Student: Which surface does this minibinder cover on its target, the urease accessory protein UreF from Burkholderiales?

The target is: MTPAQYAQLMRLSSPALPVGGFSYSQGLESAVELGIVKNEADAGQWIEETLHTVMTGCDAVIWIVLSRAWRLQDFNVIRQWNQWYYASRETAEARAETTQMGISLINLIGALQWASGNEYTLLTKLDAPCFPTVHACAVAALKLPEEAGVTALLFAWVENQVMAAIRTIPLGQTAGQRLLSALIPQLDLAVRAAQNMASQTPPAIRTLAPQYAVVAARHESQFSRLFRS

The starting binder is: MTEEQKKIFAEFLEDDRELRAKNPDELWEKIENYDKNEKNRKKLDEYYKKLKEAGVTESELKTLVEFAVVYFRLAYRKEQ

Here is the predicted structure of the unmutated complex.
Amino acid sequence: MTPAQYAQLMRLSSPALPVGGFSYSQGLESAVELGIVKNEADAGQWIEETLHTVMTGCDAVIWIVLSRAWRLQDFNVIRQWNQWYYASRETAEARAETTQMGISLINLIGALQWASGNEYTLLTKLDAPCFPTVHACAVAALKLPEEAGVTALLFAWVENQVMAAIRTIPLGQTAGQRLLSALIPQLDLAVRAAQNMASQTPPAIRTLAPQYAVVAARHESQFSRLFRS
Amino acid sequence: MTEEQKKIFAEFLEDDRELRAKNPDELWEKIENYDKNEKNRKKLDEYYKKLKEAGVTESELKTLVEFAVVYFRLAYRKEQ
């Protein structure tokens, strides 16, 4: 990467952008409330396991699939995966968060003219543009490598989890930095695993949405197993 | 969560010790196979009903399911 590319990557990860909001961290807060996470070491283990068991096999894989589709300008694949990601969000709050962040980033892409006319037109026509979809577009439009973009996505998530731990346990700022130091090497493993899963045919996705839908259907006369591809 | 809700959820986590797994790949294989066992289906239905009756919302249930996945990995590590 060139110095300019490094600067653009840092810009996309900056809290100054209107898209660097909190990831939803209910799992960590619940773990603290239940006494499972009591200190810095517990928080590190919780975030590490969430990274590898939840984020890597879902959000990271989908992001990579979207990034590759943007680089190929395969707009049908982009629409399909955006819709799938939206439907896969477990709660209305999670769906609202990802689309609000997505819309905010679309507005920035438009104002700064990062994307081509065809790419921007697609972004504005998505019914529910999800943050990973729009973020993958920005990374591709800025000529940033796939690996750099997915790393930035996961790092922002990790940083948000560490900030939640600082507030909730609580921890000091130095403890937060120790957590980041311990978690950063885990990103190498997570990115590599997500790239391997995204390269499978069909891409390997790990999510709880199908299992939850089956249980809910047994109790509430609802809804299909559409969340499995 | 109320104390009753926490108690019911903690019982579920203990009753499903079989989901504890040595790595993420094994965990997801166990999750994918969970509903193939009739006893597991009945057990899950009972806990779902208990939690709903104790006032857990659908939004909260979805969050607890994701929590449980992470918990089963941590529980394995702590037993080693």

Tutor: A largely helical one. Binder helix 4 lies across the target's I36, W46 and E49, helix 2 meets its T53 and the loop from R206 to L208, and helix 1 touches its E33 and L34. All structures and effects on binding here are computed rather than measured.

Student: What do the binder swaps F9A and D25L do in round one?

Tutor: Predicted binding is sharply reduced. F9 rests on target L34, and D25 forms a salt bridge with target R206. Alanine removes the ring and leucine the charge, but the variant has no reliable placement, and either loss could be responsible.

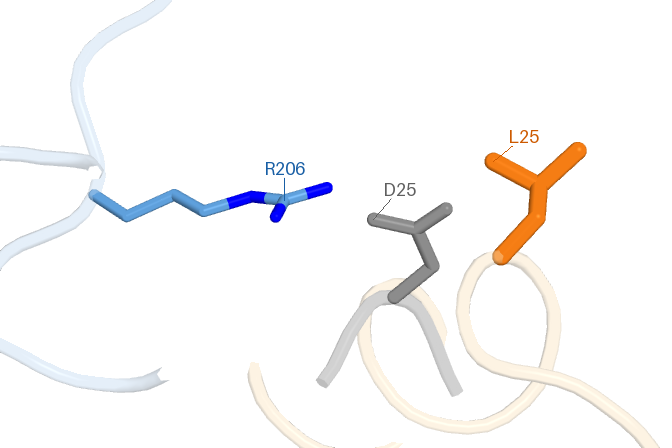
D25L overlaid on the parent's pose near target R206, with the old side chain gray, the new orange and the target blue. In every panel, a dashed line is a polar contact in that particular model; a bond that most other predictions lack is treated as absent in the text.

Student: And K6M with Y71S?

Tutor: The predicted effect is strongly negative. K6 pairs with target E33 and Y71 leans on target I36. Methionine is uncharged and serine much shorter, so both contacts may suffer, though the new complex is too uncertain to tell.

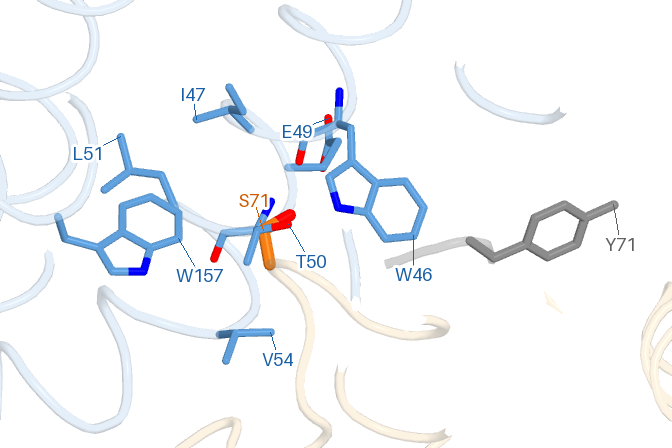
Y71S overlaid on the parent's pose, with target W46, E49 and T50.

Student: What about F9V alone?

Tutor: It is far less likely to bind, by the model, and finds no dependable pose. Valine is still hydrophobic, so covering target L34 probably takes the ring's size or reach.

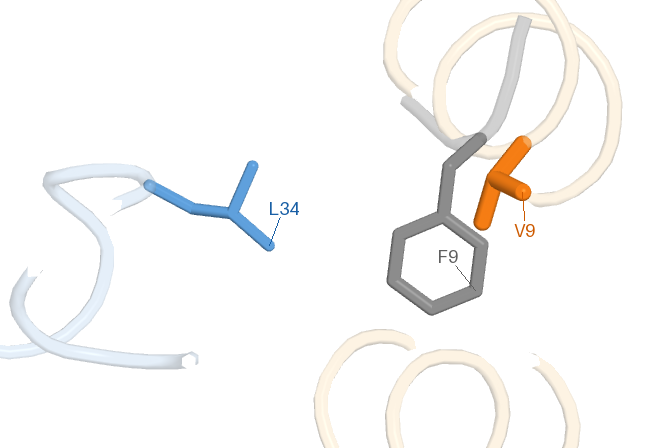
F9V beside target L34.

Student: How do D35L and L74F fare?

Tutor: Predicted binding is greatly improved, and this becomes the parent sequence, the base for further swaps. D35 only grazes the target, and L35 makes no lasting contact. On helix 4, L74 touches target Q45, W46 and E49, whereas F74 trades E49 for I36, V37 and D42. The broader ring plausibly fills this partly hydrophobic patch better, although this round cannot separate the swaps.

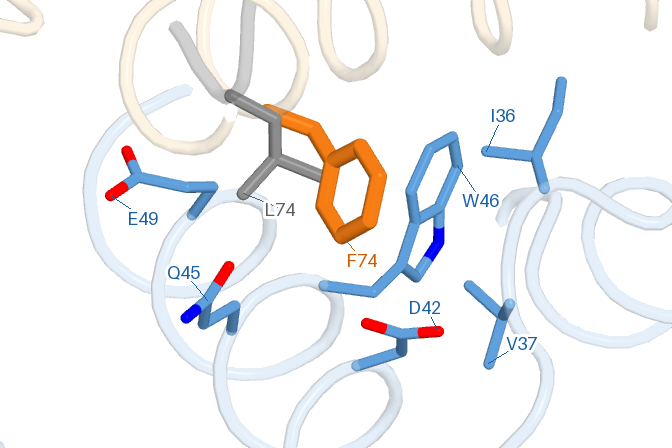
L74F among target I36, V37, D42, Q45, W46 and E49.

Student: What happens with K6R and E66R?

Tutor: The pair badly underperforms in silico. Position 6 touches target L34 either way. R66 turns a repulsion from target E90 into a salt bridge, but sits near the positive target R89. The binder shifts, and its W28 loses target T53. Relieving one charge conflict may simply create another.

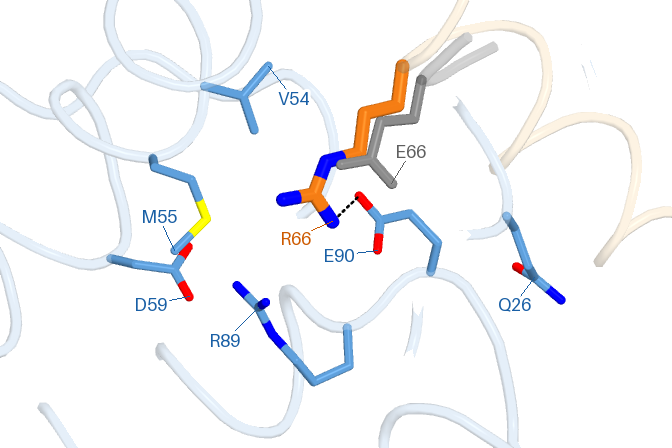
E66R with target V54, R89 and E90.

Student: And E66Y?

Tutor: The predicted effect is positive, and Y66 joins the parent sequence. The like charge beside target E90 is gone. Tyrosine lies against target V54, E90 and L208, and hydrogen bonds to T207 and the L208 backbone. A neutral ring with a polar tip seems suited to this mixed site.

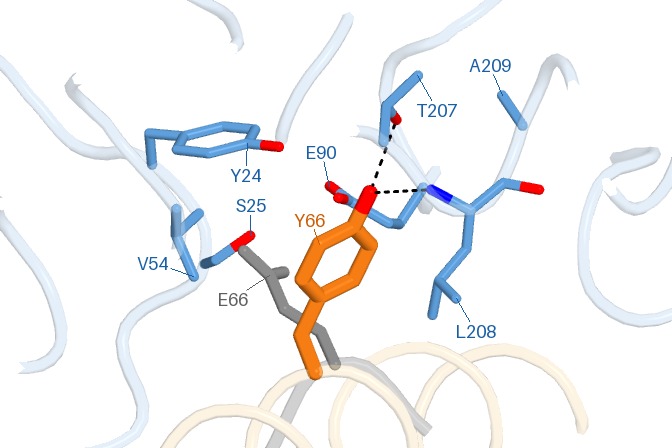
E66Y with target V54, E90, T207 and L208.

Student: Round seven combines F67H and R73K. What follows?

Tutor: Predicted binding is greatly reduced. F67 spans target G27, S30, A31, L34, I36 and W46, while the more polar histidine keeps only G27. K73 drops the salt bridge that R73 makes with target E49, and binder W28 and Y66 lose their hydrogen bonds. Either swap could be to blame.

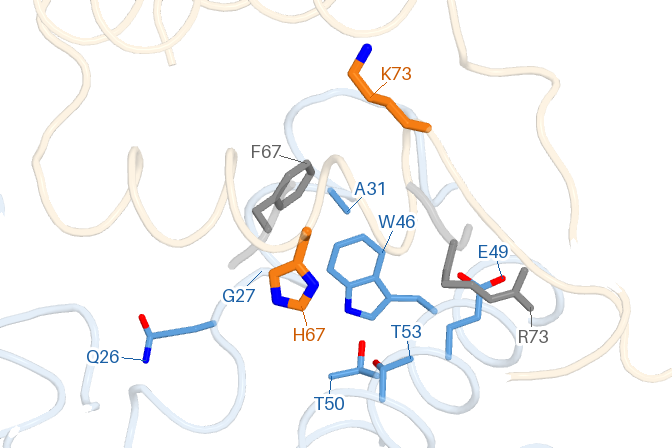
F67H and R73K with target G27, A31, W46 and E49.

Student: What about L27Q with R77H?

Tutor: By the model, that variant is much less likely to bind. Position 27 only brushes target T53 in either form. R77 forms salt bridges with target E48 and E49, which histidine replaces with a hydrogen bond to E49, while binder W28 slips off target T53 and T207. The acidic pair probably prefers a long cation, though L27Q may contribute.

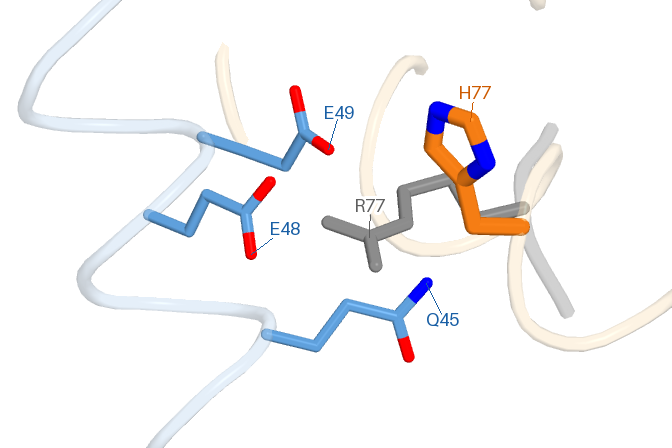
R77H with target Q45, E48 and E49.

Student: How does F74R do?

Tutor: It underperforms severely in silico, with no trustworthy pose. Target D42 offers a nearby negative charge, but arginine presumably matches the nonpolar target I36, V37 and W46 poorly.

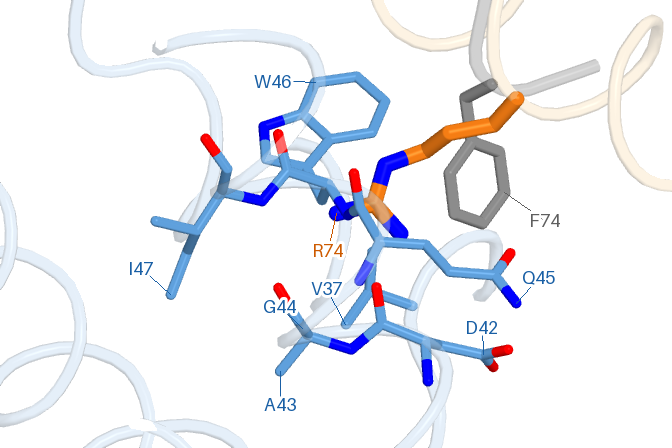
F74R overlaid on the parent's pose, near target V37, D42, Q45 and W46.

Student: And W28D, on helix 2?

Tutor: The predicted effect is large and negative. W28 hydrogen bonds to the backbone of target T53 and nestles against T53, R206, T207 and L208. Aspartate keeps L208 and forms a salt bridge with R206, but the binder moves and its Y66 loses hold of that loop. An ion pair seems a poor exchange for the ring.

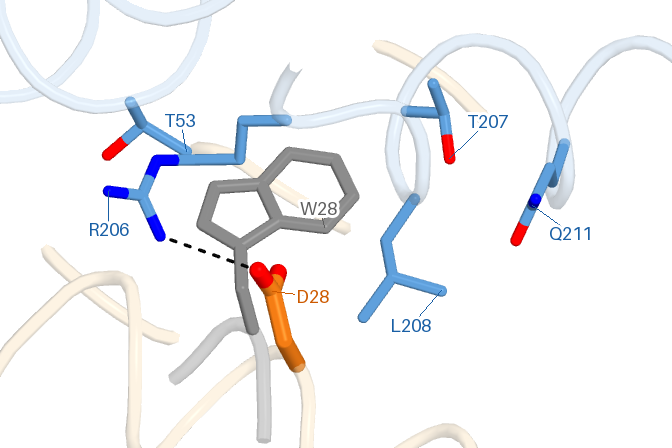
W28D with target T53, R206, T207 and L208.

Student: What does W28V do?

Tutor: Predicted binding is again much reduced. Valine reaches only target L208, and its side chain cannot hydrogen bond. Binder Y66 also loses its hydrogen bonds, suggesting that tryptophan helps seat the tyrosine against the loop they share.

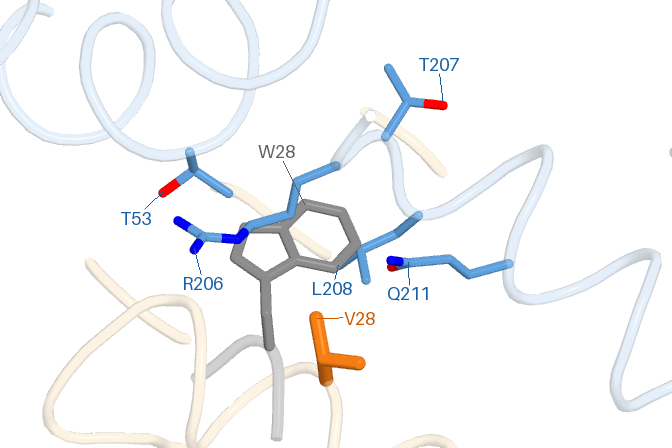
W28V with target T53, R206, T207 and L208.

Student: And F74H in round twelve?

Tutor: It is far less likely to bind, by the model, and cannot be placed reliably. Histidine is aromatic but smaller and more polar than phenylalanine, so a ring alone is apparently not enough for target I36 and W46.

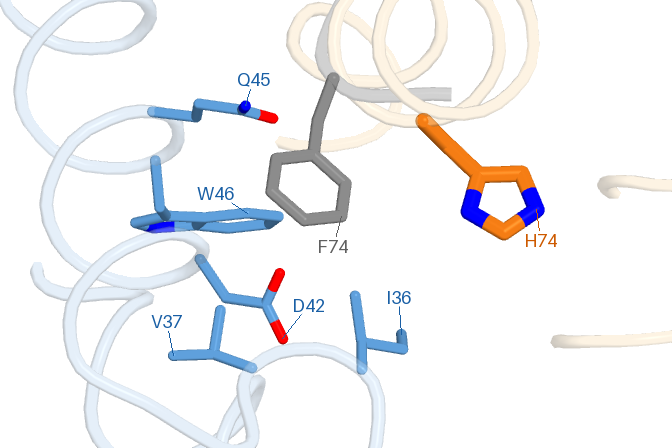
F74H overlaid on the parent's pose, near target I36, V37 and W46.

Student: What about W28K together with F74L?

Tutor: The predicted effect is heavily negative, and no credible pose emerges. The binder gives up one ring by target T53 and another by target W46. Leucine at 74 does allow a pose in the starting design, so W28K probably contributes.

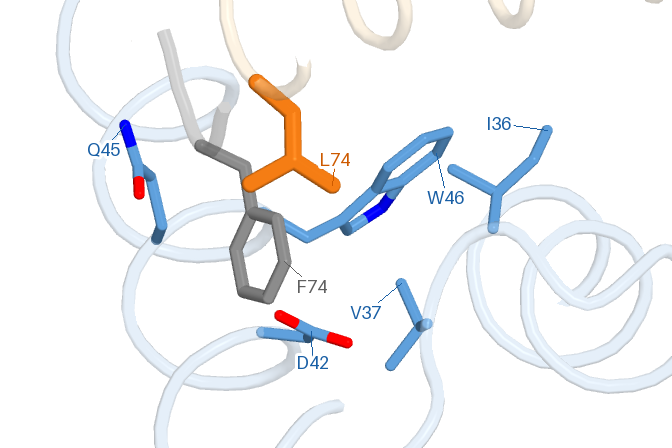
F74L with target I36, V37, D42, Q45 and W46.

Student: How do L44F and K78R turn out?

Tutor: They underperform by a wide margin in silico. L44, on helix 3, touches target F223, and K78 pairs with target D42. Both swaps keep their chemical class, and without a dependable pose, the contacts do not explain the result.

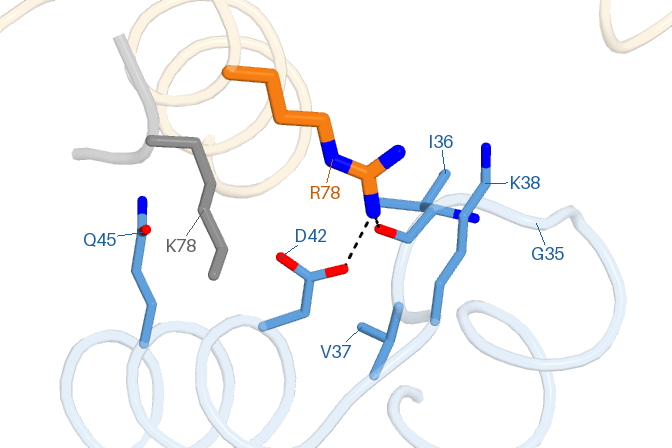
K78R near target K38, D42 and Q45.

Student: And K62Y with F67Y?

Tutor: Predicted binding is reduced. Y62 keeps contact with target E90 and L226 and adds T91, but lacks lysine's hydrogen bonds to the target backbone at E90 and R228. Y67 loses target G27 and I36, and binder Y66 loses target L208. The added hydroxyl at 67 may fit poorly, but neither swap is isolated.

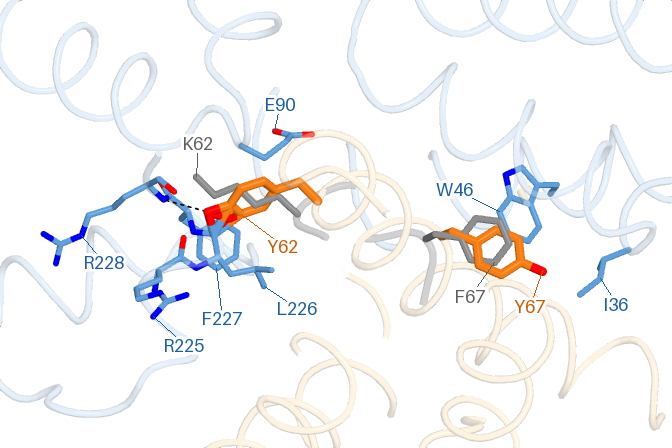
F67Y and K62Y with target I36, W46, E90, L226 and R228.

Student: What do T63S and F67V do?

Tutor: They outperform the parent sequence in silico, and both are kept. Position 63 hardly meets the target before or after. V67 retains only target G27 and W46, while binder M1 and K6 gain contacts with target E33. Smaller side chains might let the binder's N-terminal end settle closer, though neither swap can take sole credit.

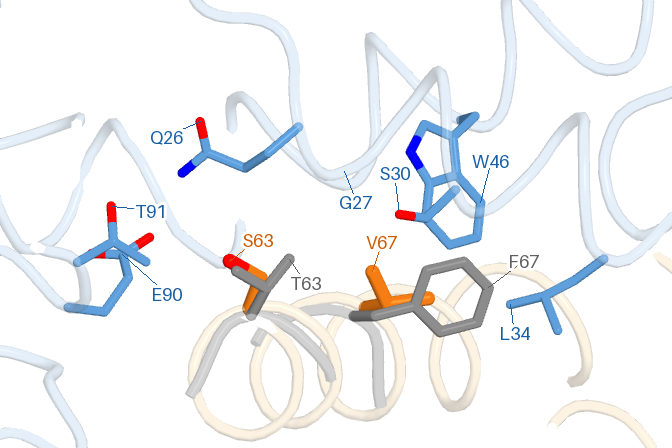
F67V and T63S with target Q26, G27, W46 and T91.

Student: Which design ranks highest overall?

Tutor: That one, carrying D35L, T63S, E66Y, F67V and L74F. Its predicted binding is greatly improved over the start, and its interface is modelled with confidence.

Its sequence is: MTEEQKKIFAEFLEDDRELRAKNPDELWEKIENYLKNEKNRKKLDEYYKKLKEAGVTESELKSLVYVAVVYFRFAYRKEQ

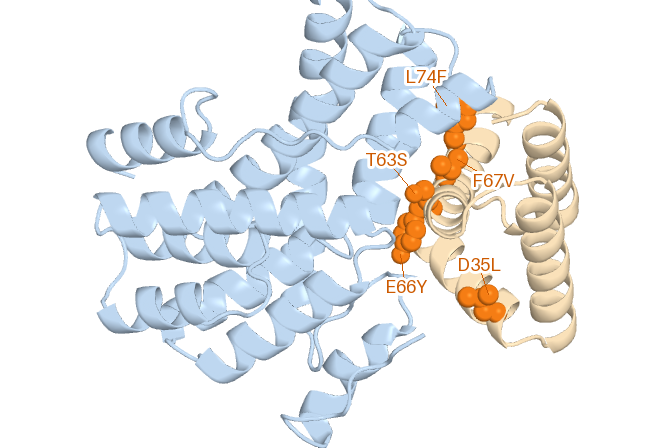
The whole final complex, target pale blue and binder pale orange, with side chains that differ from the start as orange spheres.

Student: So what does this target want from a binder?

Tutor: The predictions favor aromatic anchors: W28 between target T53 and the loop around T207, Y66 hydrogen bonding to that loop, F74 on target I36 and W46, and F9 on target L34. On the weaker evidence of paired swaps, they also favor a nonpolar residue at binder position 67, where valine suffices alongside S63, and complementary charges: D25 for target R206, R73 and R77 for the target's E48 and E49 patch, and K78 for target D42. They argue against shrinking binder F9 or W28, placing a polar or charged residue at 74, or using glutamate or arginine at 66.